Improving the predicted binding of a nanobody to an integron cassette protein

The target, a putative integron gene cassette protein from bacteria: MIFAVATDESTLFVFDSIAEAIAYCEGIDVENGGWIFWDDAGAALKAEVLTPAHHGRFAIGGGTYRLIQAPDKPSLVASIDRIRHIDSNPHFATLSAARDHLKNARKASQSGA

The starting binder, a nanobody numbered sequentially rather than by an antibody scheme: QLQLVESGGGLVQAGGSLRLSCTASGSARKMGWFRQGPGKEREFVAVIRIGGGITYYVDSVKGRFTISRDNAKNTLYLQMNSLKSEDTAVYYCAAQPPYDRDFDYWGKGTRVTVSS

A model of the two together, with the target as the first chain:
Amino acid sequence: MIFAVATDESTLFVFDSIAEAIAYCEGIDVENGGWIFWDDAGAALKAEVLTPAHHGRFAIGGGTYRLIQAPDKPSLVASIDRIRHIDSNPHFATLSAARDHLKNARKASQSGA
Amino acid sequence: QLQLVESGGGLVQAGGSLRLSCTASGSARKMGWFRQGPGKEREFVAVIRIGGGITYYVDSVKGRFTISRDNAKNTLYLQMNSLKSEDTAVYYCAAQPPYDRDFDYWGKGTRVTVSS
Repeated sequence: MIFAVATDESTLFVFDSIAEAIAYCEGIDVENGGWIFWDDAGAALKAEVLTPAHHGRFAIGGGTYRLIQAPDKPSLVASIDRIRHIDSNPHFATLSAARDHLKNARKASQSGA
Repeated sequence: QLQLVESGGGLVQAGGSLRLSCTASGSARKMGWFRQGPGKEREFVAVIRIGGGITYYVDSVKGRFTISRDNAKNTLYLQMNSLKSEDTAVYYCAAQPPYDRDFDYWGKGTRVTVSS
């Protein structure tokens, strides 16, 4: 499961896989700060550009990338309260449910037996 | 099936302003303006994401043209200021559907003529 935020609308997207996230989030937008990513634990990811996007006189788009760990960037839990909307997805009916899931998963990981 | 209808084209003197509108029958992930001048290939003008905060412009219109959208009305705008004769073209509204990277939906265009 991959989390992504569309930064210009503060909408949380939930993808079932890295491949789905990359297929939806275009390289040109990623390169221009239009998407922020996290893994299923809420740890930050960043895009490593493989082929730079182009926008010229006649065409706009392109670009390929992969997602890698970004331990220097804030977790999703640290950012979740600033997110305003959630896109329709099979995992969370509401933004509040996603927020609770991420906060409870962090508490369970910290508490131990 | 997304339908796009442009309006607001016309004749304007160089240095003038014009505002184009495009009404869409539904929402799209990205919308944009393209133009085709006489005897030229169609070129990118401006693109805006659904959120409105991420925009792209061709260099020749930066600082003169502003793209915007009203998602409640499914309407795209292009404010064109400081118009030049080289801006003369048919302007097309285009849309990129969800889950597709291509601009697959196009309006029929609105003609803009800039006279000196």

The site is largely acidic. Binder Arg29, Lys30 and Arg49 form salt bridges among target Asp8, Glu26 and Asp29, while binder Tyr56 rests against target Ile28, Asn32 and Ile60, and binder Tyr99 against target Tyr24. All structures and effects here are computed, not measured, and each outcome comes from comparing predicted interfaces. Each candidate makes changes to the incumbent, the best binder so far.

1. R49A removes salt bridges to target Asp8 and Asp29, and G51H replaces a glycine that only grazes Asp8 and Glu9. With this pair, predicted binding improves, and the candidate becomes the incumbent. Ala49 contributes little contact, but His51 settles against target Phe13, Tyr24 and Trp35. Reaching this aromatic cluster plausibly outweighs the lost charge pairs, though neither change is tested alone.

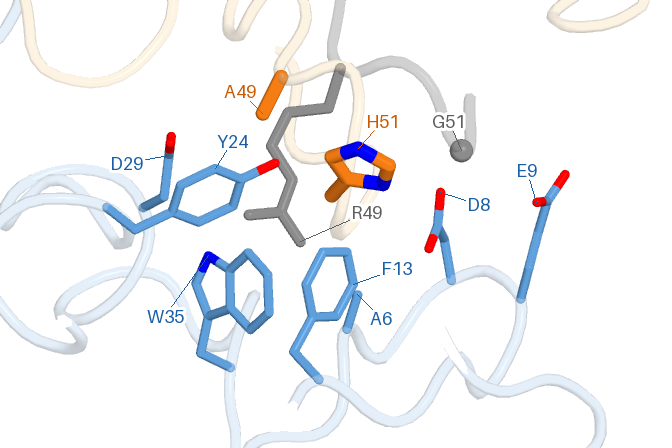
R49A and G51H, with old side chains gray, new ones orange, and target residues including Asp8, Phe13, Tyr24 and Trp35 blue. These views use one predicted model apiece and draw its polar contacts as dashes; only those that persist from model to model count as bonds in the text.

2. G52Y puts a large ring on a glycine whose backbone hydrogen-bonds to target Asp8. Put simply, this binder is predicted to stick far less tightly. Tyr52 reaches target Ala6, Tyr24, Asp29 and Trp35, but the pose shifts and binder His51 loses Trp35. The ring is probably too bulky.

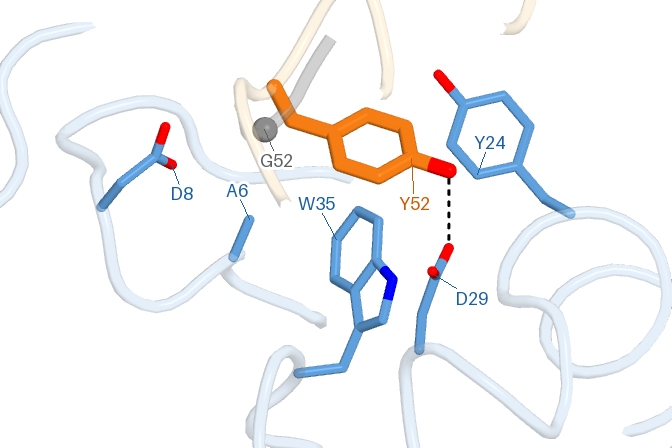
G52Y near target Ala6, Tyr24, Asp29 and Trp35, with the old binder overlaid on the new pose.

3. Y56K, Q96Y and R101S come together. Tyr56 hydrogen-bonds to target Ile28 and Asp29, Gln96 bonds to Glu26, and Arg101 brushes Gly62. The variant should bind far less tightly than the incumbent. No reliable complex emerges, so losing the Tyr56 contacts is only one possible cause.

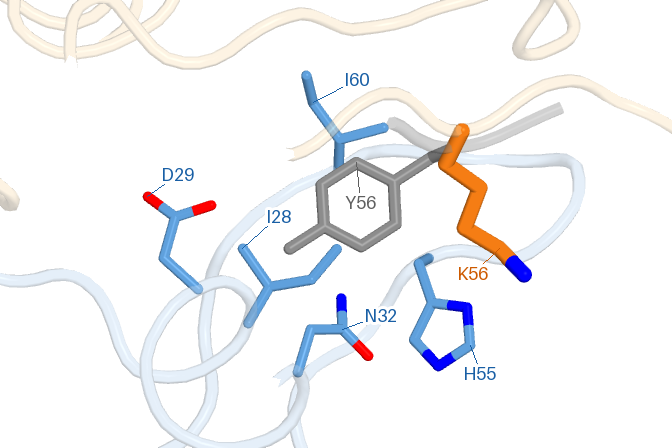
Y56K beside target Ile28, Asp29, Asn32 and Ile60.

4. G52M alters the glycine bonded to target Asp8, and Y99F takes the hydroxyl from a ring lying on target Ala23 and Tyr24. Here, predicted binding suffers. Met52 meets target Asp29, Gly34 and Trp35, and Phe99 meets Phe15 and Tyr24. Binder His51 again loses Trp35, and Arg29 loses its salt bridge, suggesting that the long methionine may unsettle other contacts.

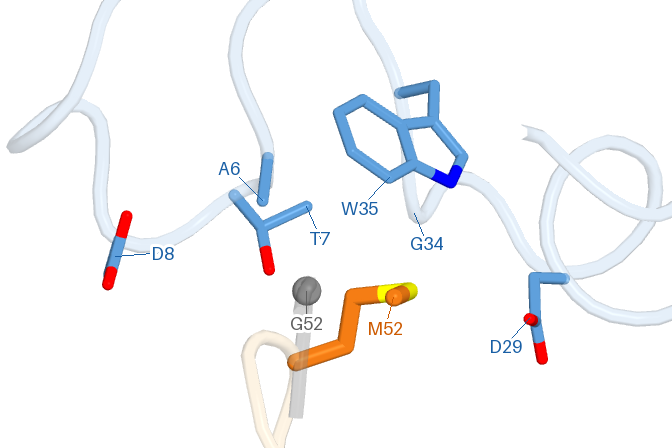
G52M among target Asp8, Asp29, Gly34 and Trp35.

5. H51K, G52T and I54S alter the histidine on the aromatic cluster, the glycine at target Asp8, and an isoleucine against target Asn32 and Gly34. In short, the modelled grip is much weaker. The binder cannot be placed with confidence, so contacts offer no explanation.

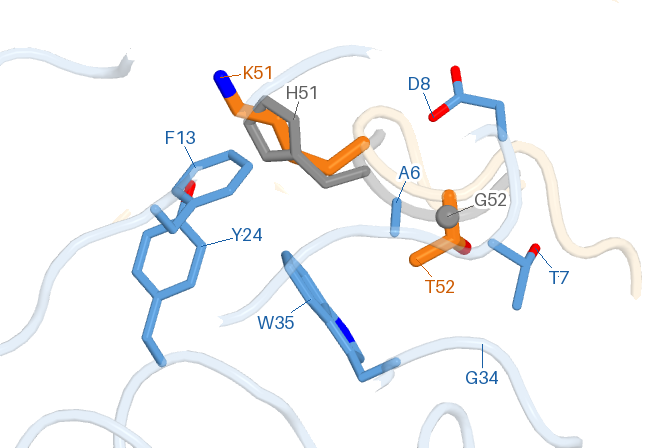
H51K and G52T near target Asp8, Phe13, Tyr24 and Trp35.

6. A49H enlarges a residue that skims target Asp29, and G52N replaces the glycine at target Asp8. This candidate should bind much more weakly than the incumbent. His49 gains little, Asn52 lies against target Ala6 and Gly34, and binder Arg29, Phe44 and Val47 lose contacts. A polar amide may suit that small nonpolar surface poorly.

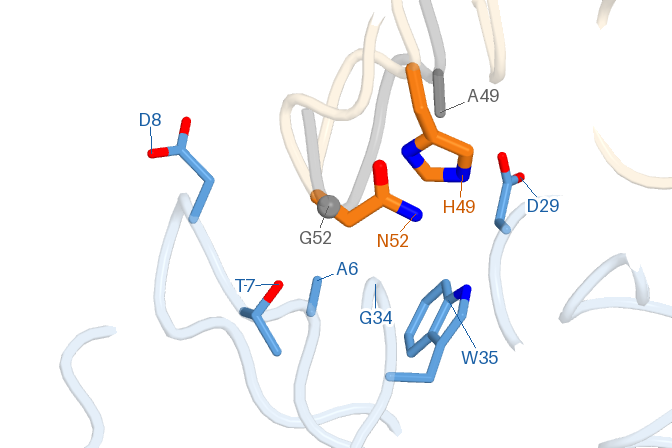
G52N and A49H near target Ala6, Asp29, Gly34 and Trp35.

7. R29M, G53E and Q96R each alter charge. Arg29 pairs with target Glu26 and bonds to the backbone of Ala23 and Tyr24; Gly53 bonds to target Asp8, and Gln96 to Glu26. With these changes, computed binding suffers badly. No dependable pose results, but removing the arginine's bonds and putting an acid near Asp8 are both plausible costs.

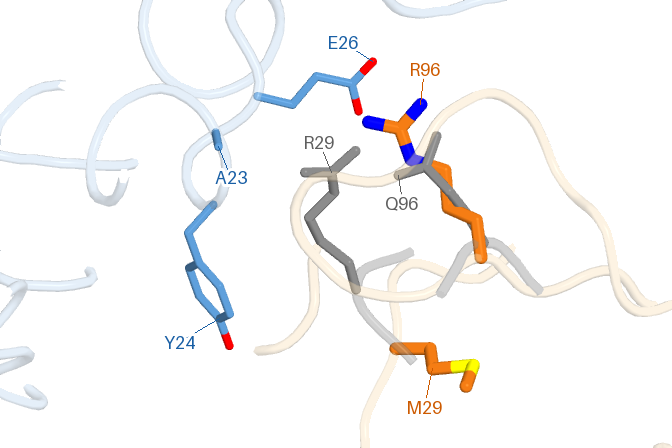
R29M and Q96R, overlaid on the earlier pose, by target Ala23, Tyr24 and Glu26.

8. R29K swaps that same arginine, G52Y replaces the glycine at target Asp8, and P98Y replaces a proline resting on target Tyr24. Simply put, the binder is expected to hold far less tightly. Its placement is uncertain, though G52Y was damaging alone and may be enough to explain this.

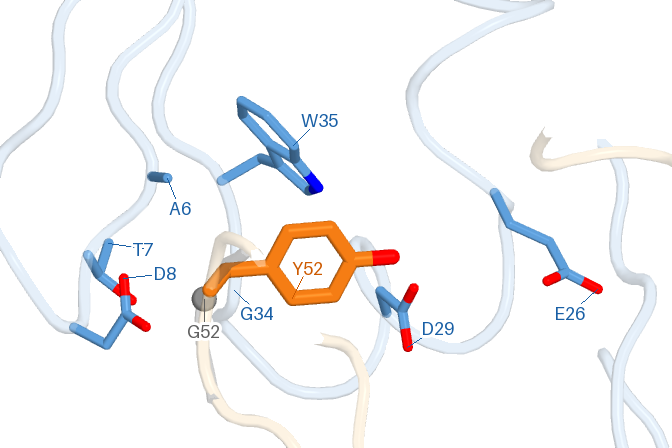
G52Y, overlaid on the earlier pose, near target Ala6, Asp8, Asp29 and Trp35.

9. H51G takes the ring off the aromatic cluster, while G52V adds a short branched side chain near target Asp8. The variant should bind far less tightly than the incumbent. Val52 contacts target Gly34 and Trp35, but Gly51 hardly reaches anything. The uncovered cluster is the likely cost.

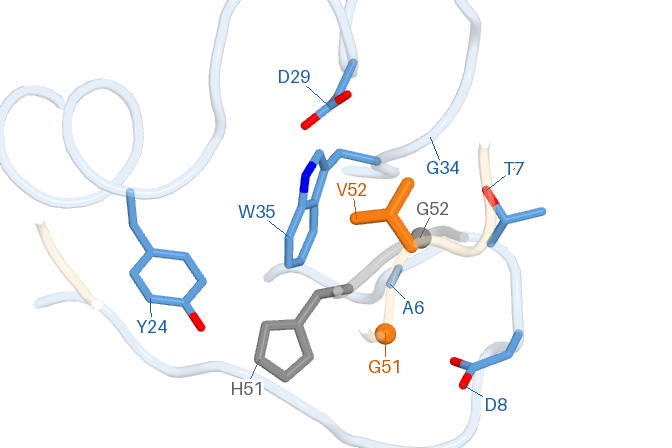
G52V and H51G near target Ala6, Tyr24, Gly34 and Trp35.

10. G52V now comes alone, replacing the glycine bonded to target Asp8. On this change, predicted binding improves, giving a new incumbent. Val52 fits against target Ala6, Asp29, Gly34 and Trp35, and binder His51 gains a hydrogen bond to Tyr24. Valine seems to fill the space without crowding. Candidate 9 differs only by H51G, which pins its large loss on removing the histidine.

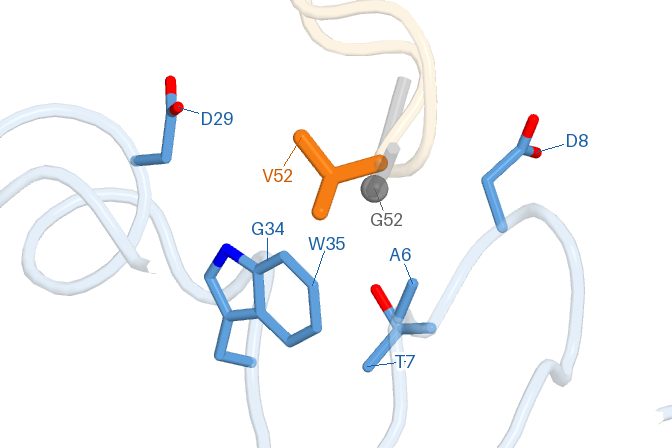
G52V among target Ala6, Asp29, Gly34 and Trp35.

11. K30Y replaces a lysine salt-bridged to target Glu26 and Asp29, and D100E lengthens an acid with no stable target contact. In plain terms, the predicted hold loosens. Tyr30 lies against both target acids and hydrogen-bonds to Asp29, while Glu100 edges up to Glu26. Either the lost salt bridges or repulsion between acids could be responsible.

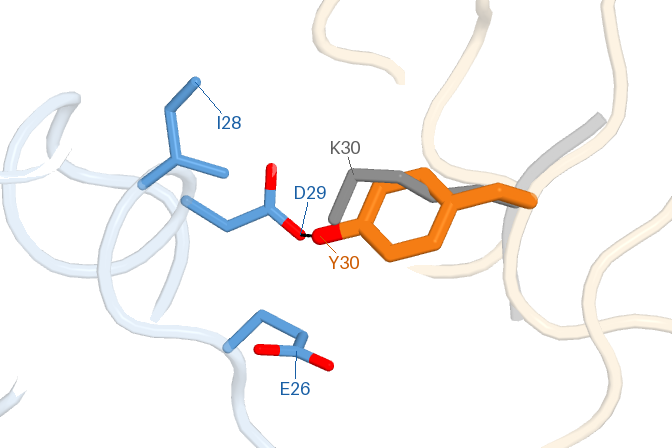
K30Y beside target Glu26, Ile28 and Asp29.

12. H51V, I54S and Y99I are combined. His51 engages target Glu9, Phe13 and Tyr24; Ile54 touches target Asn32; and Tyr99 lies along target Glu20, Ala23 and Tyr24. This variant should bind far more weakly than the incumbent. Val51 reaches target Phe13 and Trp35, but Ser54 makes only glancing contact and Ile99 none that lasts. Both replaced rings covered Tyr24, which probably matters.

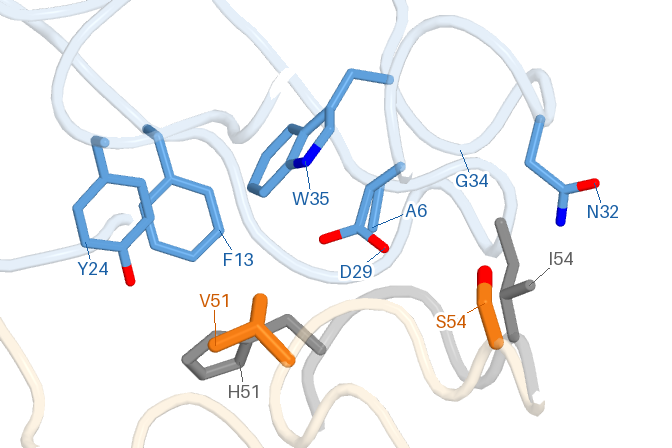
H51V and I54S near target Phe13, Tyr24, Asn32 and Trp35.

13. Q96R replaces a glutamine now only just reaching target Glu26, and Y99R replaces the tyrosine on the target helix from Glu20 to Tyr24. With both arginines, modelled binding suffers. Arg96 forms a salt bridge to Glu26, but Arg99 finds no steady partner and binder Pro98 leaves Tyr24. The new charge pair apparently cannot repay the lost packing.

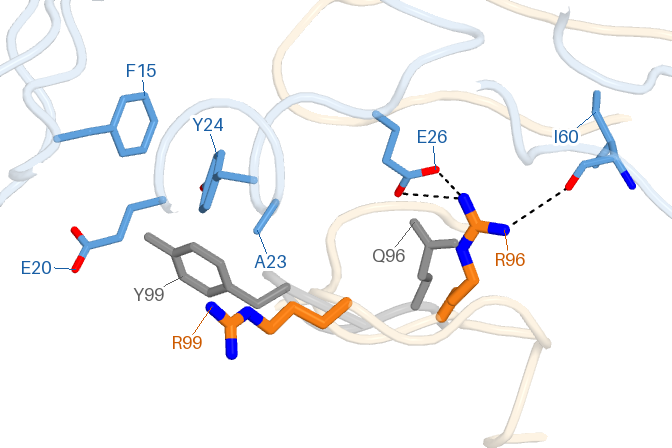
Y99R and Q96R near target Glu20, Ala23, Tyr24 and Glu26.

14. G53D and Q96R replace residues that lightly touch target Asp8 and Glu26, respectively. Put simply, this binder is predicted to stick much less tightly. Arg96 again pairs with Glu26, Asp53 makes no lasting contact, and binder Tyr99 loses target Glu20. Repulsion between Asp53 and Asp8 is a reasonable guess.

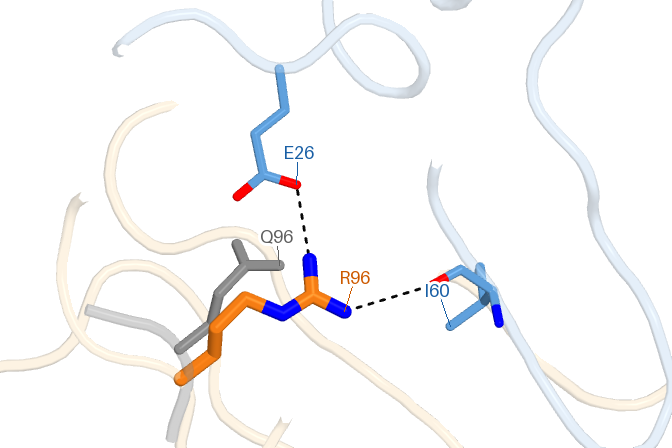
Q96R with target Glu26 and Ile60.

15. R29N, H51N and Y56R alter the arginine at target Glu26, the histidine on Phe13 and Tyr24, and the tyrosine on Ile28 and Asp29. The candidate should bind far less tightly than the incumbent. It has no trustworthy pose, and the loss cannot be divided among these well-connected positions.

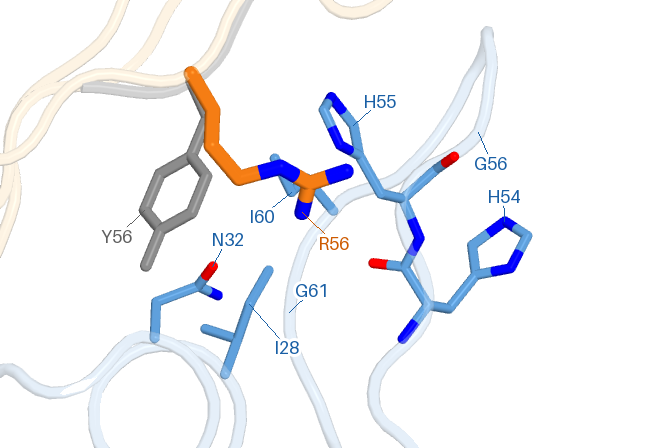
Y56R, overlaid on the earlier pose, near target Ile28, Asn32 and Ile60.

16. V52L lengthens the valine against target Ala6 and Trp35, and Y56N removes the ring on target Ile28 and Ile60. For this pair, predicted binding falls sharply. No convincing complex is found; leucine may overfill the space, or asparagine may be too small to stand in for tyrosine.

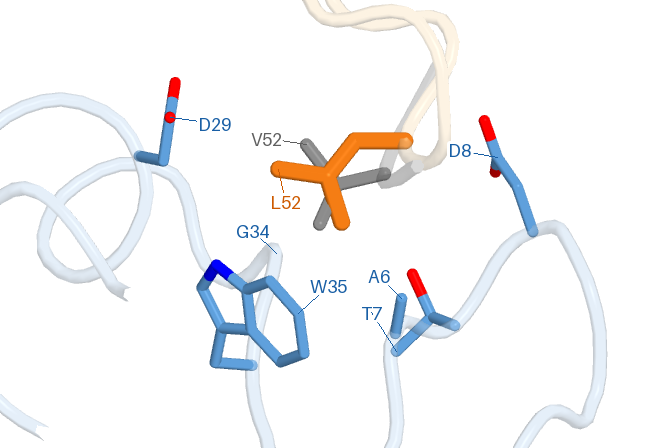
V52L among target Ala6, Asp29, Gly34 and Trp35.

17. K30Y, Q96N and P97L replace the lysine paired with target Glu26 and Asp29, the glutamine grazing Glu26, and a proline with no stable target contact. In short, the binder is predicted to stick more tightly, and it becomes the incumbent. Tyr30 meets both acids as in candidate 11, but now also target Phe58 and Ile60. Asn96 touches Ile60 too, Leu97 makes no steady contact, and binder Phe44 gives up its backbone bond to target Arg57. Packing against this nonpolar loop may explain why K30Y fares differently with these partners.

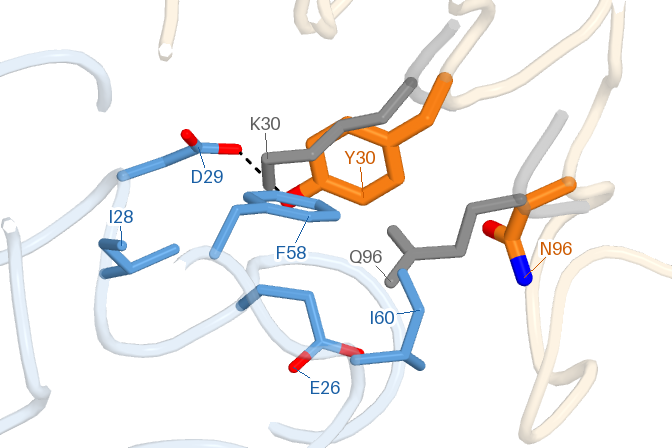
K30Y and Q96N near target Glu26, Asp29, Phe58 and Ile60.

18. R29S shortens the arginine holding target Ala23, Tyr24 and Glu26, and H51M replaces the histidine hydrogen-bonded to Tyr24. The variant should bind less tightly than the incumbent. Ser29 loses touch, and Met51 contacts target Phe13 and Trp35 but not Tyr24. Binder Arg101 picks up a salt bridge to Glu26, perhaps cushioning the loss of hydrogen bonds.

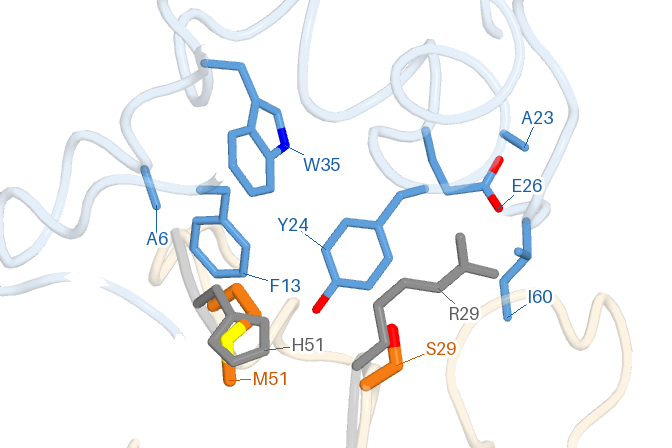
H51M and R29S near target Phe13, Tyr24, Glu26 and Trp35.

19. V52T, N96K and Y99R alter the valine against target Ala6 and Trp35, the asparagine on Ile60, and the tyrosine on Ala23 and Tyr24. With these changes, predicted binding suffers greatly. No reliable pose shows why, though each puts a hydroxyl or charge by a largely nonpolar surface.

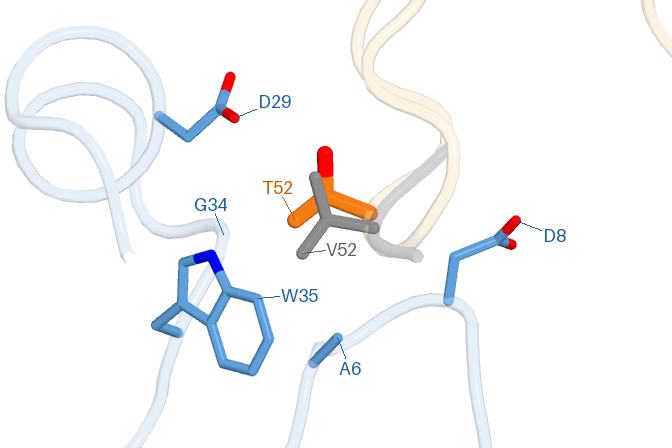
V52T among target Ala6, Asp29, Gly34 and Trp35.

The best design is candidate 17, carrying K30Y, R49A, G51H, G52V, Q96N and P97L. Its interface is confidently modelled, and it is predicted to bind far better than the start.

Its sequence: QLQLVESGGGLVQAGGSLRLSCTASGSARYMGWFRQGPGKEREFVAVIAIHVGITYYVDSVKGRFTISRDNAKNTLYLQMNSLKSEDTAVYYCAANLPYDRDFDYWGKGTRVTVSS

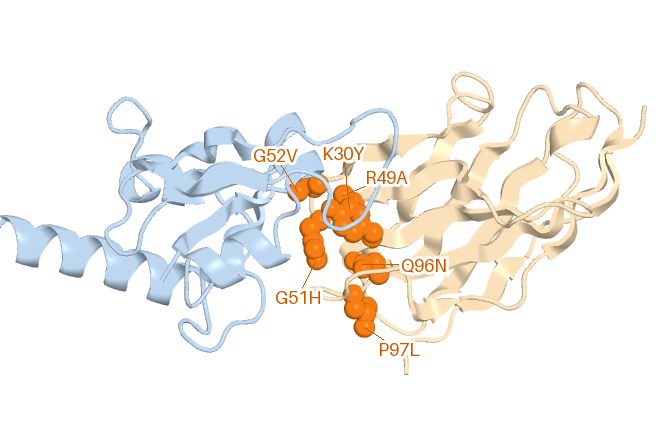
The final complex, with the target pale blue, the binder pale orange, and side chains that differ from the start as orange spheres.

Despite the site's acidity, the predictions favor well-fitted packing backed by hydrogen bonds over added positive charge. The clearest evidence supports histidine at binder position 51, against target Phe13 and Tyr24, and a compact valine at 52, against target Ala6, Gly34 and Trp35. Binder Tyr30, Asn96 and Leu97 are favored as a set, with the first two reaching the target loop around Ile60.

The predictions also favor keeping binder Arg29 for target Glu26 and the nearby backbone, Tyr56 for target Ile28 and Asp29, and Tyr99 for target Ala23 and Tyr24, although these positions were only changed alongside others. They disfavor a bulky ring at 52 or a glycine at 51. With less certainty, they also argue against long or polar side chains at 52, an acid at 53, and trading the interface rings for charged residues.